# Changing an antibody against RlpA

The target is the bacterial endolytic peptidoglycan transglycosylase RlpA: MSHMRIYWLFAALALLSACSLQPSGTDSSISGQASWYGAYHHGKKTANGERFNQNALTAAHRTLAFGSKVKVTNTLNNKSVTVRINDRGPYSKGRIIDLSRAAAKKIDMINSGVVPVRIQVLR

The starting antibody Fv, numbered sequentially along each chain: VH: EVQLQQSGAELVRPGALVKLSCKASGFTFTNYMMHWVKQRPEQGLELIGWIAPGRGKIIYDPKFQDKASITADTSSNTAYLQLSSLTSEDTAVYYCARYNQYAIDYWGQGTTLTVSS VL: DIKMTQSPSSMSASLGESVTITCKASRDIINWLSWYQQKPWKSPKTLIYYANRLQDGVPSRFSGSGSGQDYSLTISSLESDDTATYYCLQSFSDIDTFGSGTKLELK

Co-folded model of the target and the binder:
């Protein structure tokens, strides 16, 4: 927990040198930080009423409609995963999405905990 | 339509306590963060703090930690700002404001508080 | 705590001119910056979010630019309706910080 704030700072600084050239006109490809749910959350209800399954490809977002499909790209390694929105949050500035463990694993962010991402709502 | 309707002007004595309200409509209240912003006469804007009503998370600017108390009632979609131990420095307009993914996107009309002896 | 240094504090310009207002953050805020316009006796209005994205309903003569610590608001083809005070806000940290404001008057 105490190392997460330091990690955020360093990861955020690394992104600025690369991210200025993404002028997509589709659905506001949005940059920010992602984290993932710890094991404590498994089996608890999400905001859409289903039980959180850390093995499903799901995520939390503050305002996107439940059921929305979102492509999440880890900008450090360019790995991507598509998730379904079934929960609300995160409620911290700069953080835009919280991933299930399975989704975080697919983009190699388990060990780092927090990574810079770009997200894009799919049509 | 998104609306933030703030409570009316207050004229109070030093040392008093006041509770200002901000009633939200036209959006899902628990999906957003609600900011409180202070503006003294002919001065700039200052963050007091914000609340995320969906999780009950509250953040204060340290300058206001002993002055302000931010709460919300999700059954009435209303955010509150309570100010204690009022002095002339608290004479200001107080705005509530909705924060979306990236920025404040809607502002209340403001509540004028005058602290006068 | 992230400090925002906004300049100039005030300026005058003529109709049809272009002006630029700047904000410098005390650290990298990775485009978590927004711009607001406030006319006398009115609530602020959002102009720009995420450094360079125009809020719906805002004229395209307003534009934002910058990255890292350095950000700018440019108002091209000034109109009399642009007389206002302009503020930046960083939202990179949970404690948002406003710039001190720039009062724009037209000659």
């Amino acid at each position: 927990m105490s190392h997460m704030r330091i990690y955020w700072l360093f990861a955020a600084l690394a992104l600025l040198s690369a991210c200025s050239l993404q002028p997509s006109g589709t659905d506001s490809s949005i940059s920010g930080q992602a984290s993932w749910y710890g094991a404590y959350h498994h089996g608890k209800k999400t905001a859409n009423g289903e039980r959180f399954n850390q093995n499903a490809l799901t995520a939390a977002h503050r305002t996107l409609a439940f059921g929305s499909k979102v492509k999440v790209t880890n900008t450090l390694n360019n790995k991507s995963v598509t998730v379904r929105i079934n929960d609300r949050g995160p409620y911290s500035k700069g953080r835009i999405i919280d991933l299930s463990r399975a989704a975080a694993k697919k983009i190699d962010m388990i060990n780092s905990g927090v990574v810079p991402v770009r997200i894009q709502v799919l049509r | 339509e998104v609306q933030l309707q703030q409570s009316g002007a207050e004229l109070v004595r030093p040392g008093a306590l006041v509770k200002l309200s901000c009633k939200a409509s036209g959006f899902t209240f628990t999906n957003y963060m609600m900011h409180w912003v202070k503006q003294r006469p002919e001065q700039g804007l200052e963050l007091i703090g914000w609340i995320a009503p969906g999780r009950g998370k509250i953040i204060y600017d340290p300058k206001f930690q002993d002055k302000a108390s931010i709460t919300a009632d999700t059954s009435s979609n209303t955010a509150y700002l309570q100010l204690s131990s009022l002095t002339s420095e608290d004479t200001a307009v107080y705005y509530c404001a909705r924060y979306n993914q990236y920025a404040i996107d809607y502002w209340g009309q403001g509540t004028t508080l005058t602290v006068s002896s | 705590d992230i400090k925002m240094t906004q300049s100039p504090s005030s300026m005058s310009a003529s109709l049809g001119e272009s002006v630029t207002i700047t904000c410098k953050a005390s650290r990298d805020i990775i485009n978590w910056l927004s711009w607001y316009q406030q006319k006398p006796w009115k609530s602020p209005k959002t102009l720009i979010y995420y450094a360079n994205r125009l809020q719906d309903g805002v004229p395209s003569r307003f534009s934002g630019s910058g990255s890292g610590q350095d950000y700018s608001l440019t108002i091209s083809s000034l109109e009399s309706d642009d007389t206002a005070t302009y503020y930046c806000l960083q939202s990179f940290s949970d404690i948002d910080t406003f710039g001190s404001g720039t009062k724009l008057e037209l000659k």

Every structure and effect here comes from comparing computer predictions, and none is measured.

## Heavy T30Y, light R27E and F92D

Heavy T30 hydrogen-bonds through its backbone to target Y91. Light F92 grazes target K93 and G94, while light R27 has no steady contact. What should we expect from these changes?

Probably far weaker binding. No reliable pose emerges, so the contacts cannot explain the loss.

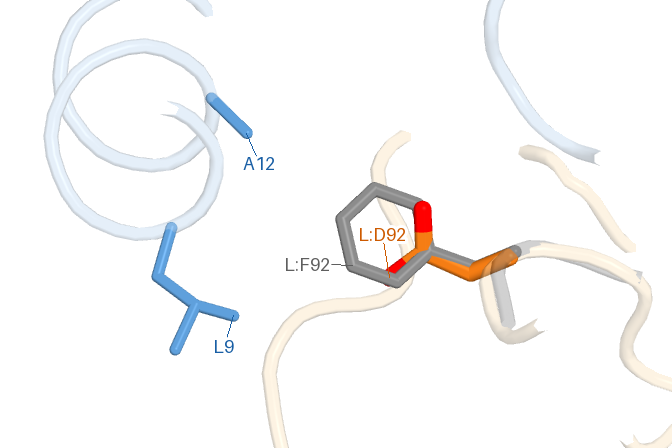
Light F92D overlaid on the earlier pose with target L9 and A12, showing the old side chain in gray, the new in orange and the target in blue. Only one of the repeated predictions is pictured each time, with dashes for its possible hydrogen bonds; a bond that most other predictions lack is treated as absent in the text.

## Heavy N31I, light Y50A and S93G

Heavy N31 brushes target R62, T63, R88 and Y91, light Y50 brushes target S31, and light S93 brushes target K93. Does replacing them compromise binding?

Yes, predicted binding falls. The complex is too uncertain to single out a cause.

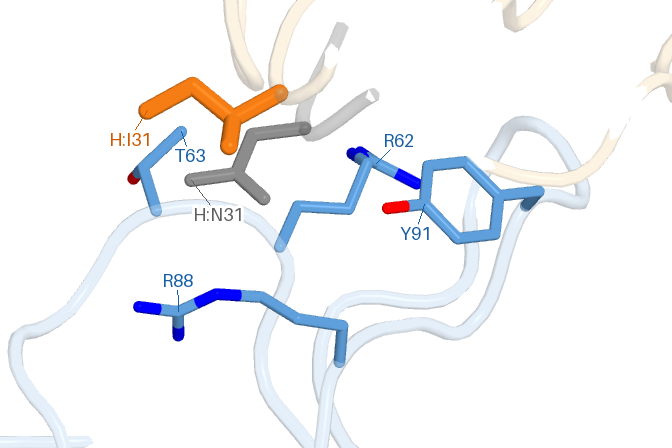
Heavy N31I with target R62, T63, R88 and Y91.

## Heavy K57R and N100D, light R53G

Heavy K57 hydrogen-bonds to target S92 and the Y91 backbone, and light R53 to the target S29 backbone. Heavy N100 skims target R62. Is this candidate a downgrade?

Yes, a large predicted downgrade, without a dependable pose. Glycine cannot supply light R53's side-chain bond, which may contribute.

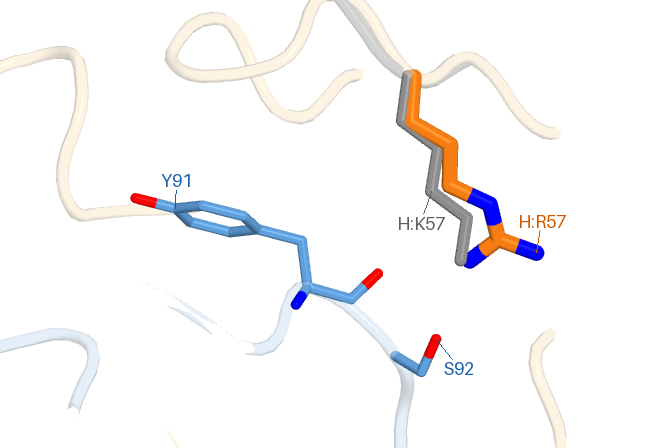
Heavy K57R overlaid on the earlier pose with target Y91 and S92.

## Light W32F and S93R

Light W32, in CDR-L1, rests against target G94 and I96, and light S93 just reaches target K93. Do these changes strengthen binding?

Yes, in the prediction, making this the best design so far. Light F32 keeps both contacts and adds target G32, light F92 settles against target Q33 and G94, and light R93 stays marginal. The smaller ring may fit better against the backbone that glycines expose, though neither change is tried alone.

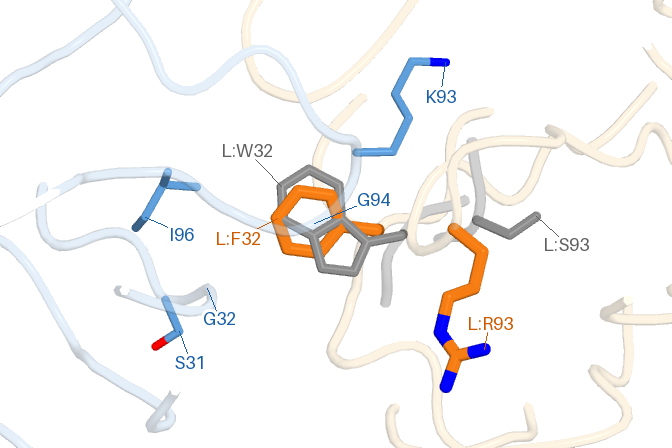
Light W32F and S93R with target S31, G32, K93, G94 and I96.

## Heavy Y99F, light F32K

Heavy Y99, in CDR-H3, lies against target K93, and light F32 covers target G32, G94 and I96. What is the expected outcome?

Probably much weaker binding, with no trustworthy pose. Losing the tyrosine hydroxyl or bringing positive charge near target K93 could be responsible.

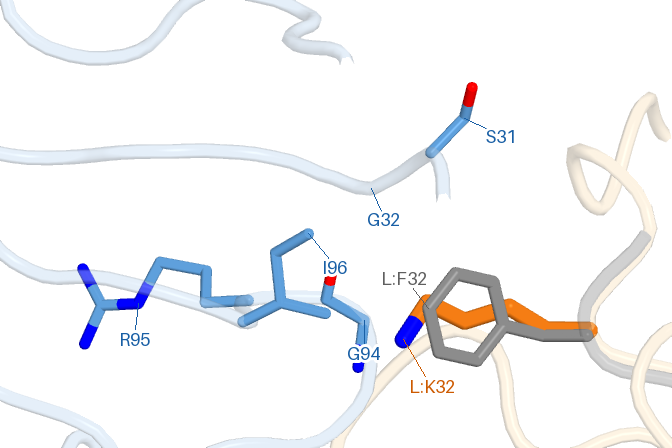
Light F32K overlaid on the earlier pose with target S31, G32, G94, R95 and I96.

## Heavy Y99W and Y102K

Heavy Y99 leans on target K93, and heavy Y102 on target I30 and I96. Do these changes compromise binding?

Yes, severely, according to the model, which finds no convincing pose. Tryptophan may crowd the target lysine, and a new charge may suit the isoleucines poorly.

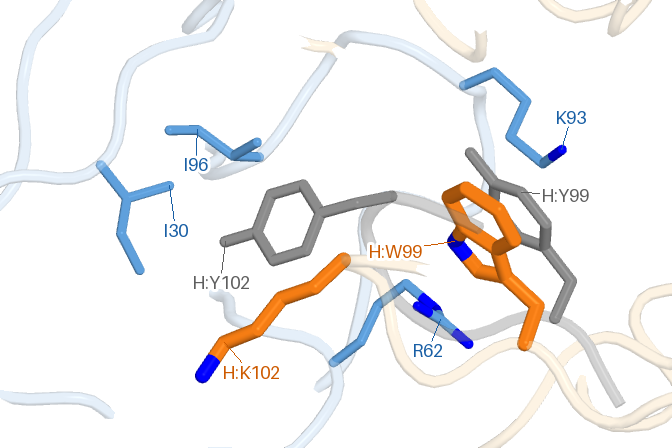
Heavy Y102K and Y99W with target I30, R62, K93 and I96.

## Heavy T30V and W50Y

Heavy T30 makes its backbone bond to target Y91, and heavy W50, in CDR-H2, flanks target K93. Should this candidate count as a downgrade?

Yes, a predicted downgrade. Heavy Y50 still meets target K93, but heavy V30 only brushes target Y91. Heavy N100 gains a backbone bond to target R62, while heavy M33 loses target S92 and light D94 loses its bond to the target K93 backbone. The smaller ring may support that lysine less well.

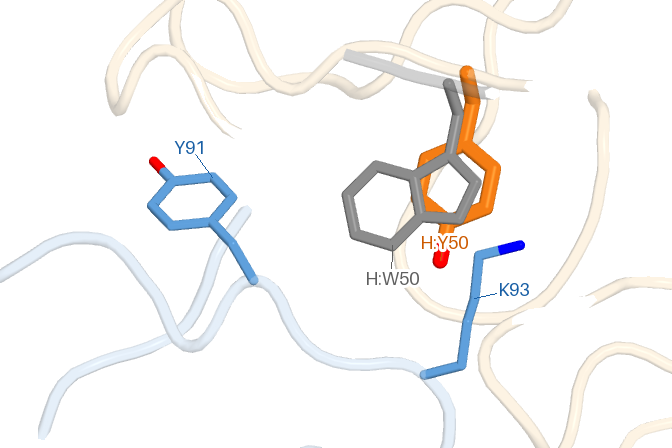
Heavy W50Y with target Y91 and K93.

## Heavy G54F, N100Y and I104L, light F92L

Heavy G54 and I104 have no steady contacts, heavy N100 skims target R62, and light F92 sits against target Q33 and G94. Does this combination strengthen binding?

Yes, computed binding improves, and it becomes the best design so far. Heavy F54 nestles against target A47, R88 and Y91, and heavy Y100 meets target T63. Heavy L104 stays out of contact, and light L92 touches only lightly. The added ring contacts may outweigh the loss of hydrogen bonds from heavy T30 and R55 and of heavy M33's contact with target S92.

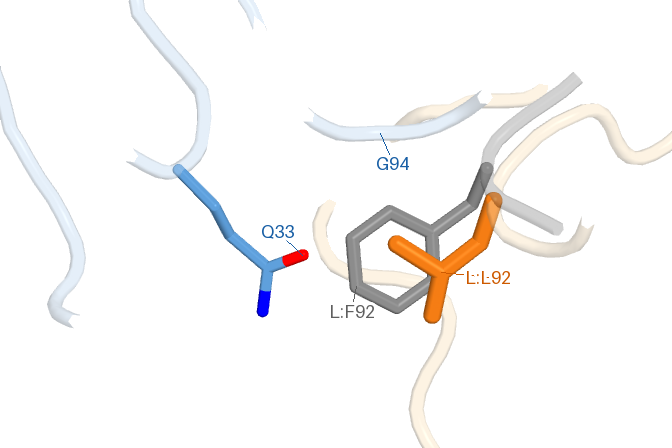
Light F92L with target Q33 and G94.

## Heavy N31L and Y102I, light Y50A

Heavy N31 brushes target R62, T63, R88 and Y91. Heavy Y102 now hydrogen-bonds to the backbone of target S31, a residue light Y50 also leans on. What should happen to binding?

It probably improves, giving a new best design so far. Heavy L31 fits against target T63 and R88, and heavy R55 gains contact with target Y91. Heavy I102 only grazes target I30 and S31, and light A50 loses touch. Leucine may suit the nonpolar parts of threonine and arginine. Light Y50A also appeared in the weaker candidate with heavy N31I, so leucine's shape or the accompanying changes may matter.

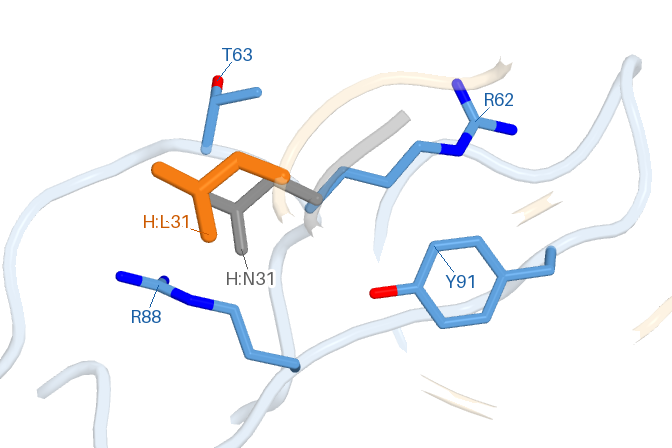
Heavy N31L with target R62, T63, R88 and Y91.

## Heavy Y99T and I102M, light I30A and F32L

Heavy Y99 lines target K93, and light F32 covers target G32 and G94. Heavy I102 grazes target I30 and S31, and light I30 grazes target Q33. Is binding compromised?

Yes, predicted binding drops sharply, and the pose is unresolved. Removing rings around target K93 and G94 is a plausible cause.

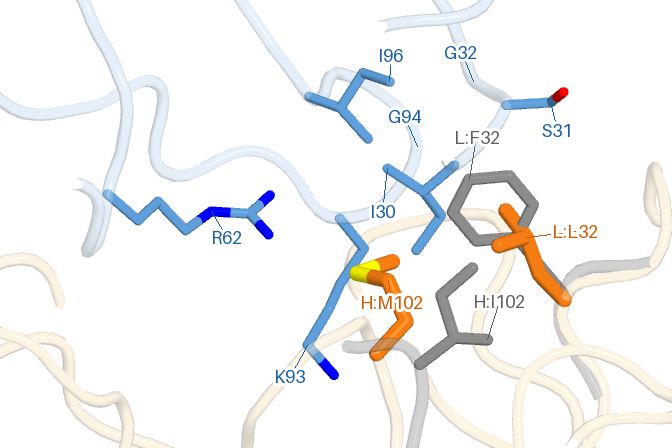
Light F32L and heavy I102M overlaid on the earlier pose with target I30, S31, G32, R62, K93, G94 and I96.

## Heavy Y99I, light F32T, R53Q and S91W

Heavy Y99 meets target K93, light F32 meets target G32 and G94, and light S91 skims target K93 and G94. Light R53 forms a salt bridge with target D27 and bonds to the target S29 backbone. Is this candidate a downgrade?

Yes, a steep one in the model, with no credible pose. Neutral glutamine cannot keep the salt bridge, though any of these changes could contribute.

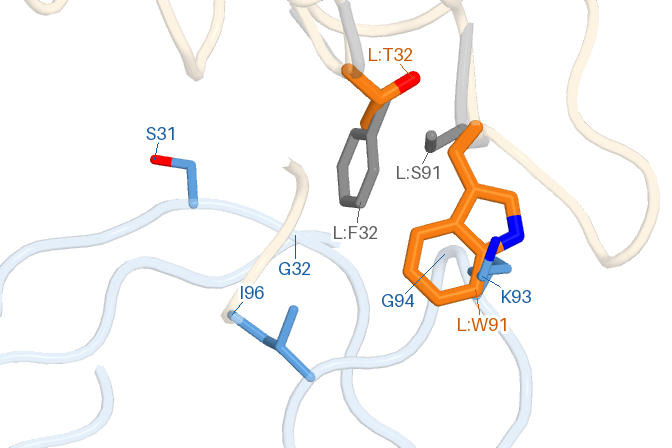
Light F32T and S91W overlaid on the earlier pose with target S31, G32, K93, G94 and I96.

## Heavy W50F, light L92Y

Heavy W50 flanks target K93, and light L92, in CDR-L3, shares a backbone-to-backbone hydrogen bond with target G94. Do these changes strengthen binding?

No, it is predicted to get far weaker, and the pose shifts. Heavy F50 still touches target K93. Light Y92 keeps the backbone bond, presses against target Q33 and G94, and hydrogen-bonds to Q33. These contacts do not explain the drop, though shrinking heavy W50 again accompanies a loss.

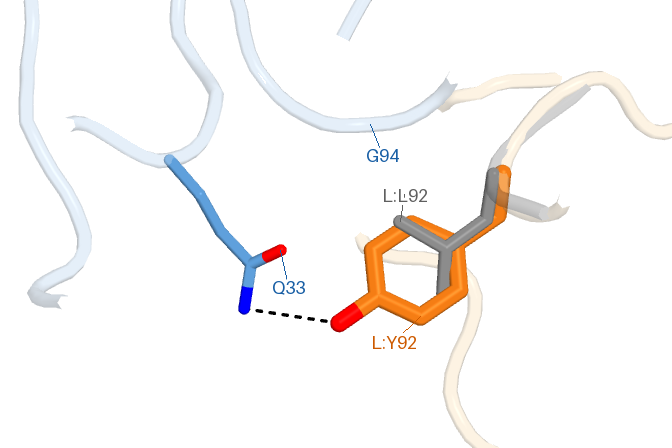
Light L92Y with target Q33 and G94, the old binder overlaid on the new pose.

## Heavy F54E, light F32M

Heavy F54 touches target A47, R88 and Y91, and light F32 covers target G32 and G94. What is the expected effect?

Probably little difference, so the best design so far stays. Light M32 keeps both glycine contacts, while heavy E54 retains only target Y91. Light I30 gains target G32 and light D94 gains target S92, but heavy L31 loses target T63. The gains may offset the losses, and neither ring appears essential.

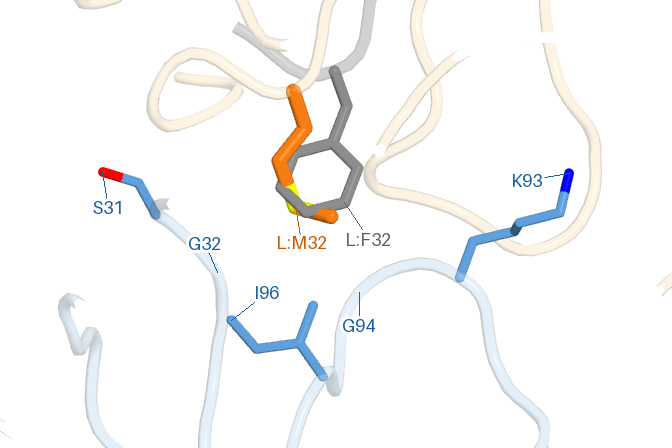
Light F32M with target S31, G32, K93, G94 and I96.

## Heavy L31F, light L92F

Heavy L31 rests against target T63 and R88, and light L92 bonds backbone to backbone with target G94. Do phenylalanines here compromise binding?

Yes, modelled binding weakens. Heavy F31 keeps the same partners, and light F92 keeps the bond while pressing against target Q33 and G94. The contacts reveal no cause, though rigid rings may fit less comfortably than leucines.

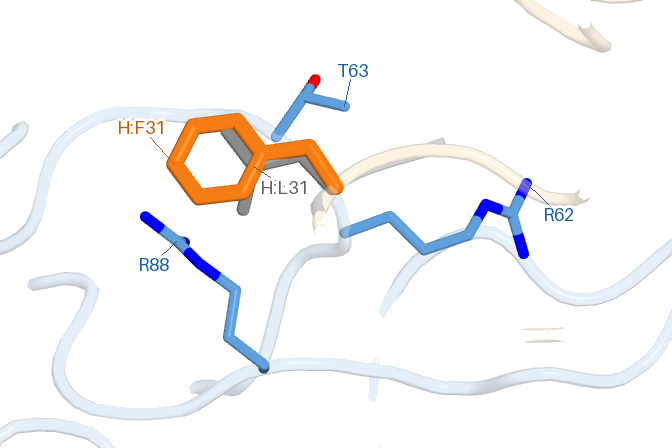
Heavy L31F with target R62, T63 and R88.

## Heavy L31W, M33W, Q101M and I102V

On the heavy chain, L31 meets target T63 and R88, M33 meets target R62, Y91 and K93, Q101 meets target I30, and I102 grazes target I30 and S31. Is this candidate a downgrade?

Yes, a large predicted one, leaving no reliable pose. The bulky tryptophans may overcrowd CDR-H1.

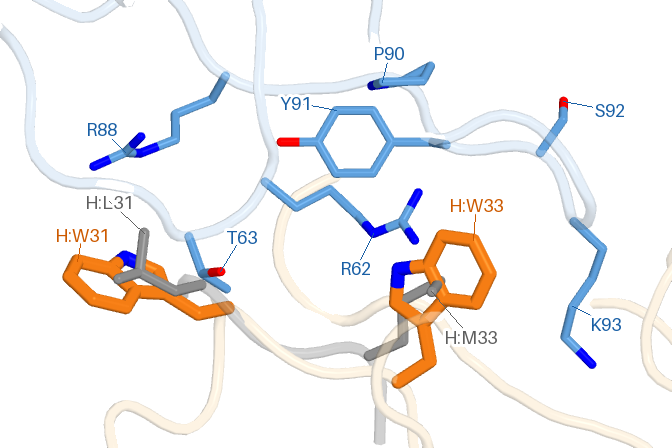
Heavy M33W and L31W with target R62, T63, R88, P90, Y91, S92 and K93.

## What RlpA wants from a binder

The best design overall carries heavy N31L, G54F, N100Y, Y102I and I104L with light W32F, Y50A, F92L and S93R. It is predicted to bind far better than the start, with a confidently modelled interface.

Its sequence: VH: EVQLQQSGAELVRPGALVKLSCKASGFTFTLYMMHWVKQRPEQGLELIGWIAPFRGKIIYDPKFQDKASITADTSSNTAYLQLSSLTSEDTAVYYCARYYQIALDYWGQGTTLTVSS VL: DIKMTQSPSSMSASLGESVTITCKASRDIINFLSWYQQKPWKSPKTLIYAANRLQDGVPSRFSGSGSGQDYSLTISSLESDDTATYYCLQSLRDIDTFGSGTKLELK

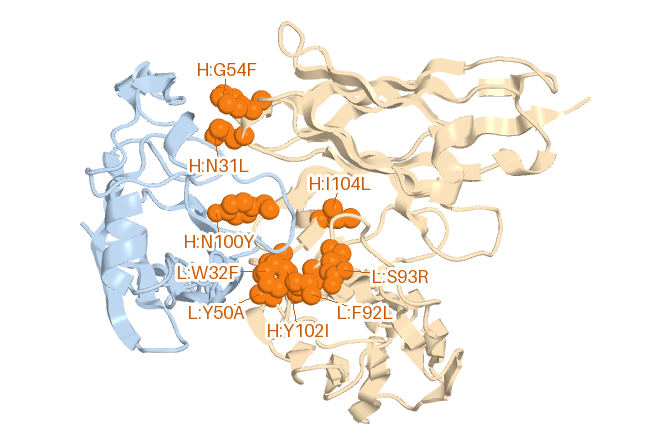
The final complex, with the target pale blue, the binder pale orange and the changed side chains as orange spheres.

The predictions favor enclosing target K93. Heavy W50 and Y99 lie against it, heavy H35 hydrogen-bonds to it, light D96 pairs with its charge, and light D94 bonds to its backbone.

Around target Y91, they favor nonpolar contact from heavy M33, A52 and F54, although glutamate at 54 is tolerated alongside light M32. Heavy L31, Y32 and Y100 cover target T63. Target G32 and G94 suit phenylalanine or methionine at light 32, with light L92 bonding through its backbone to G94.

Basic side chains supply further anchors: heavy R55 pairs with target D87, light R53 pairs with target D27, and heavy K57 bonds to the target Y91 backbone.

The predictions discourage replacing heavy Y99 or light R53, shrinking heavy W50, and putting large rings at heavy 31 or 33. Each was tried only alongside other changes, so these warnings remain inferences.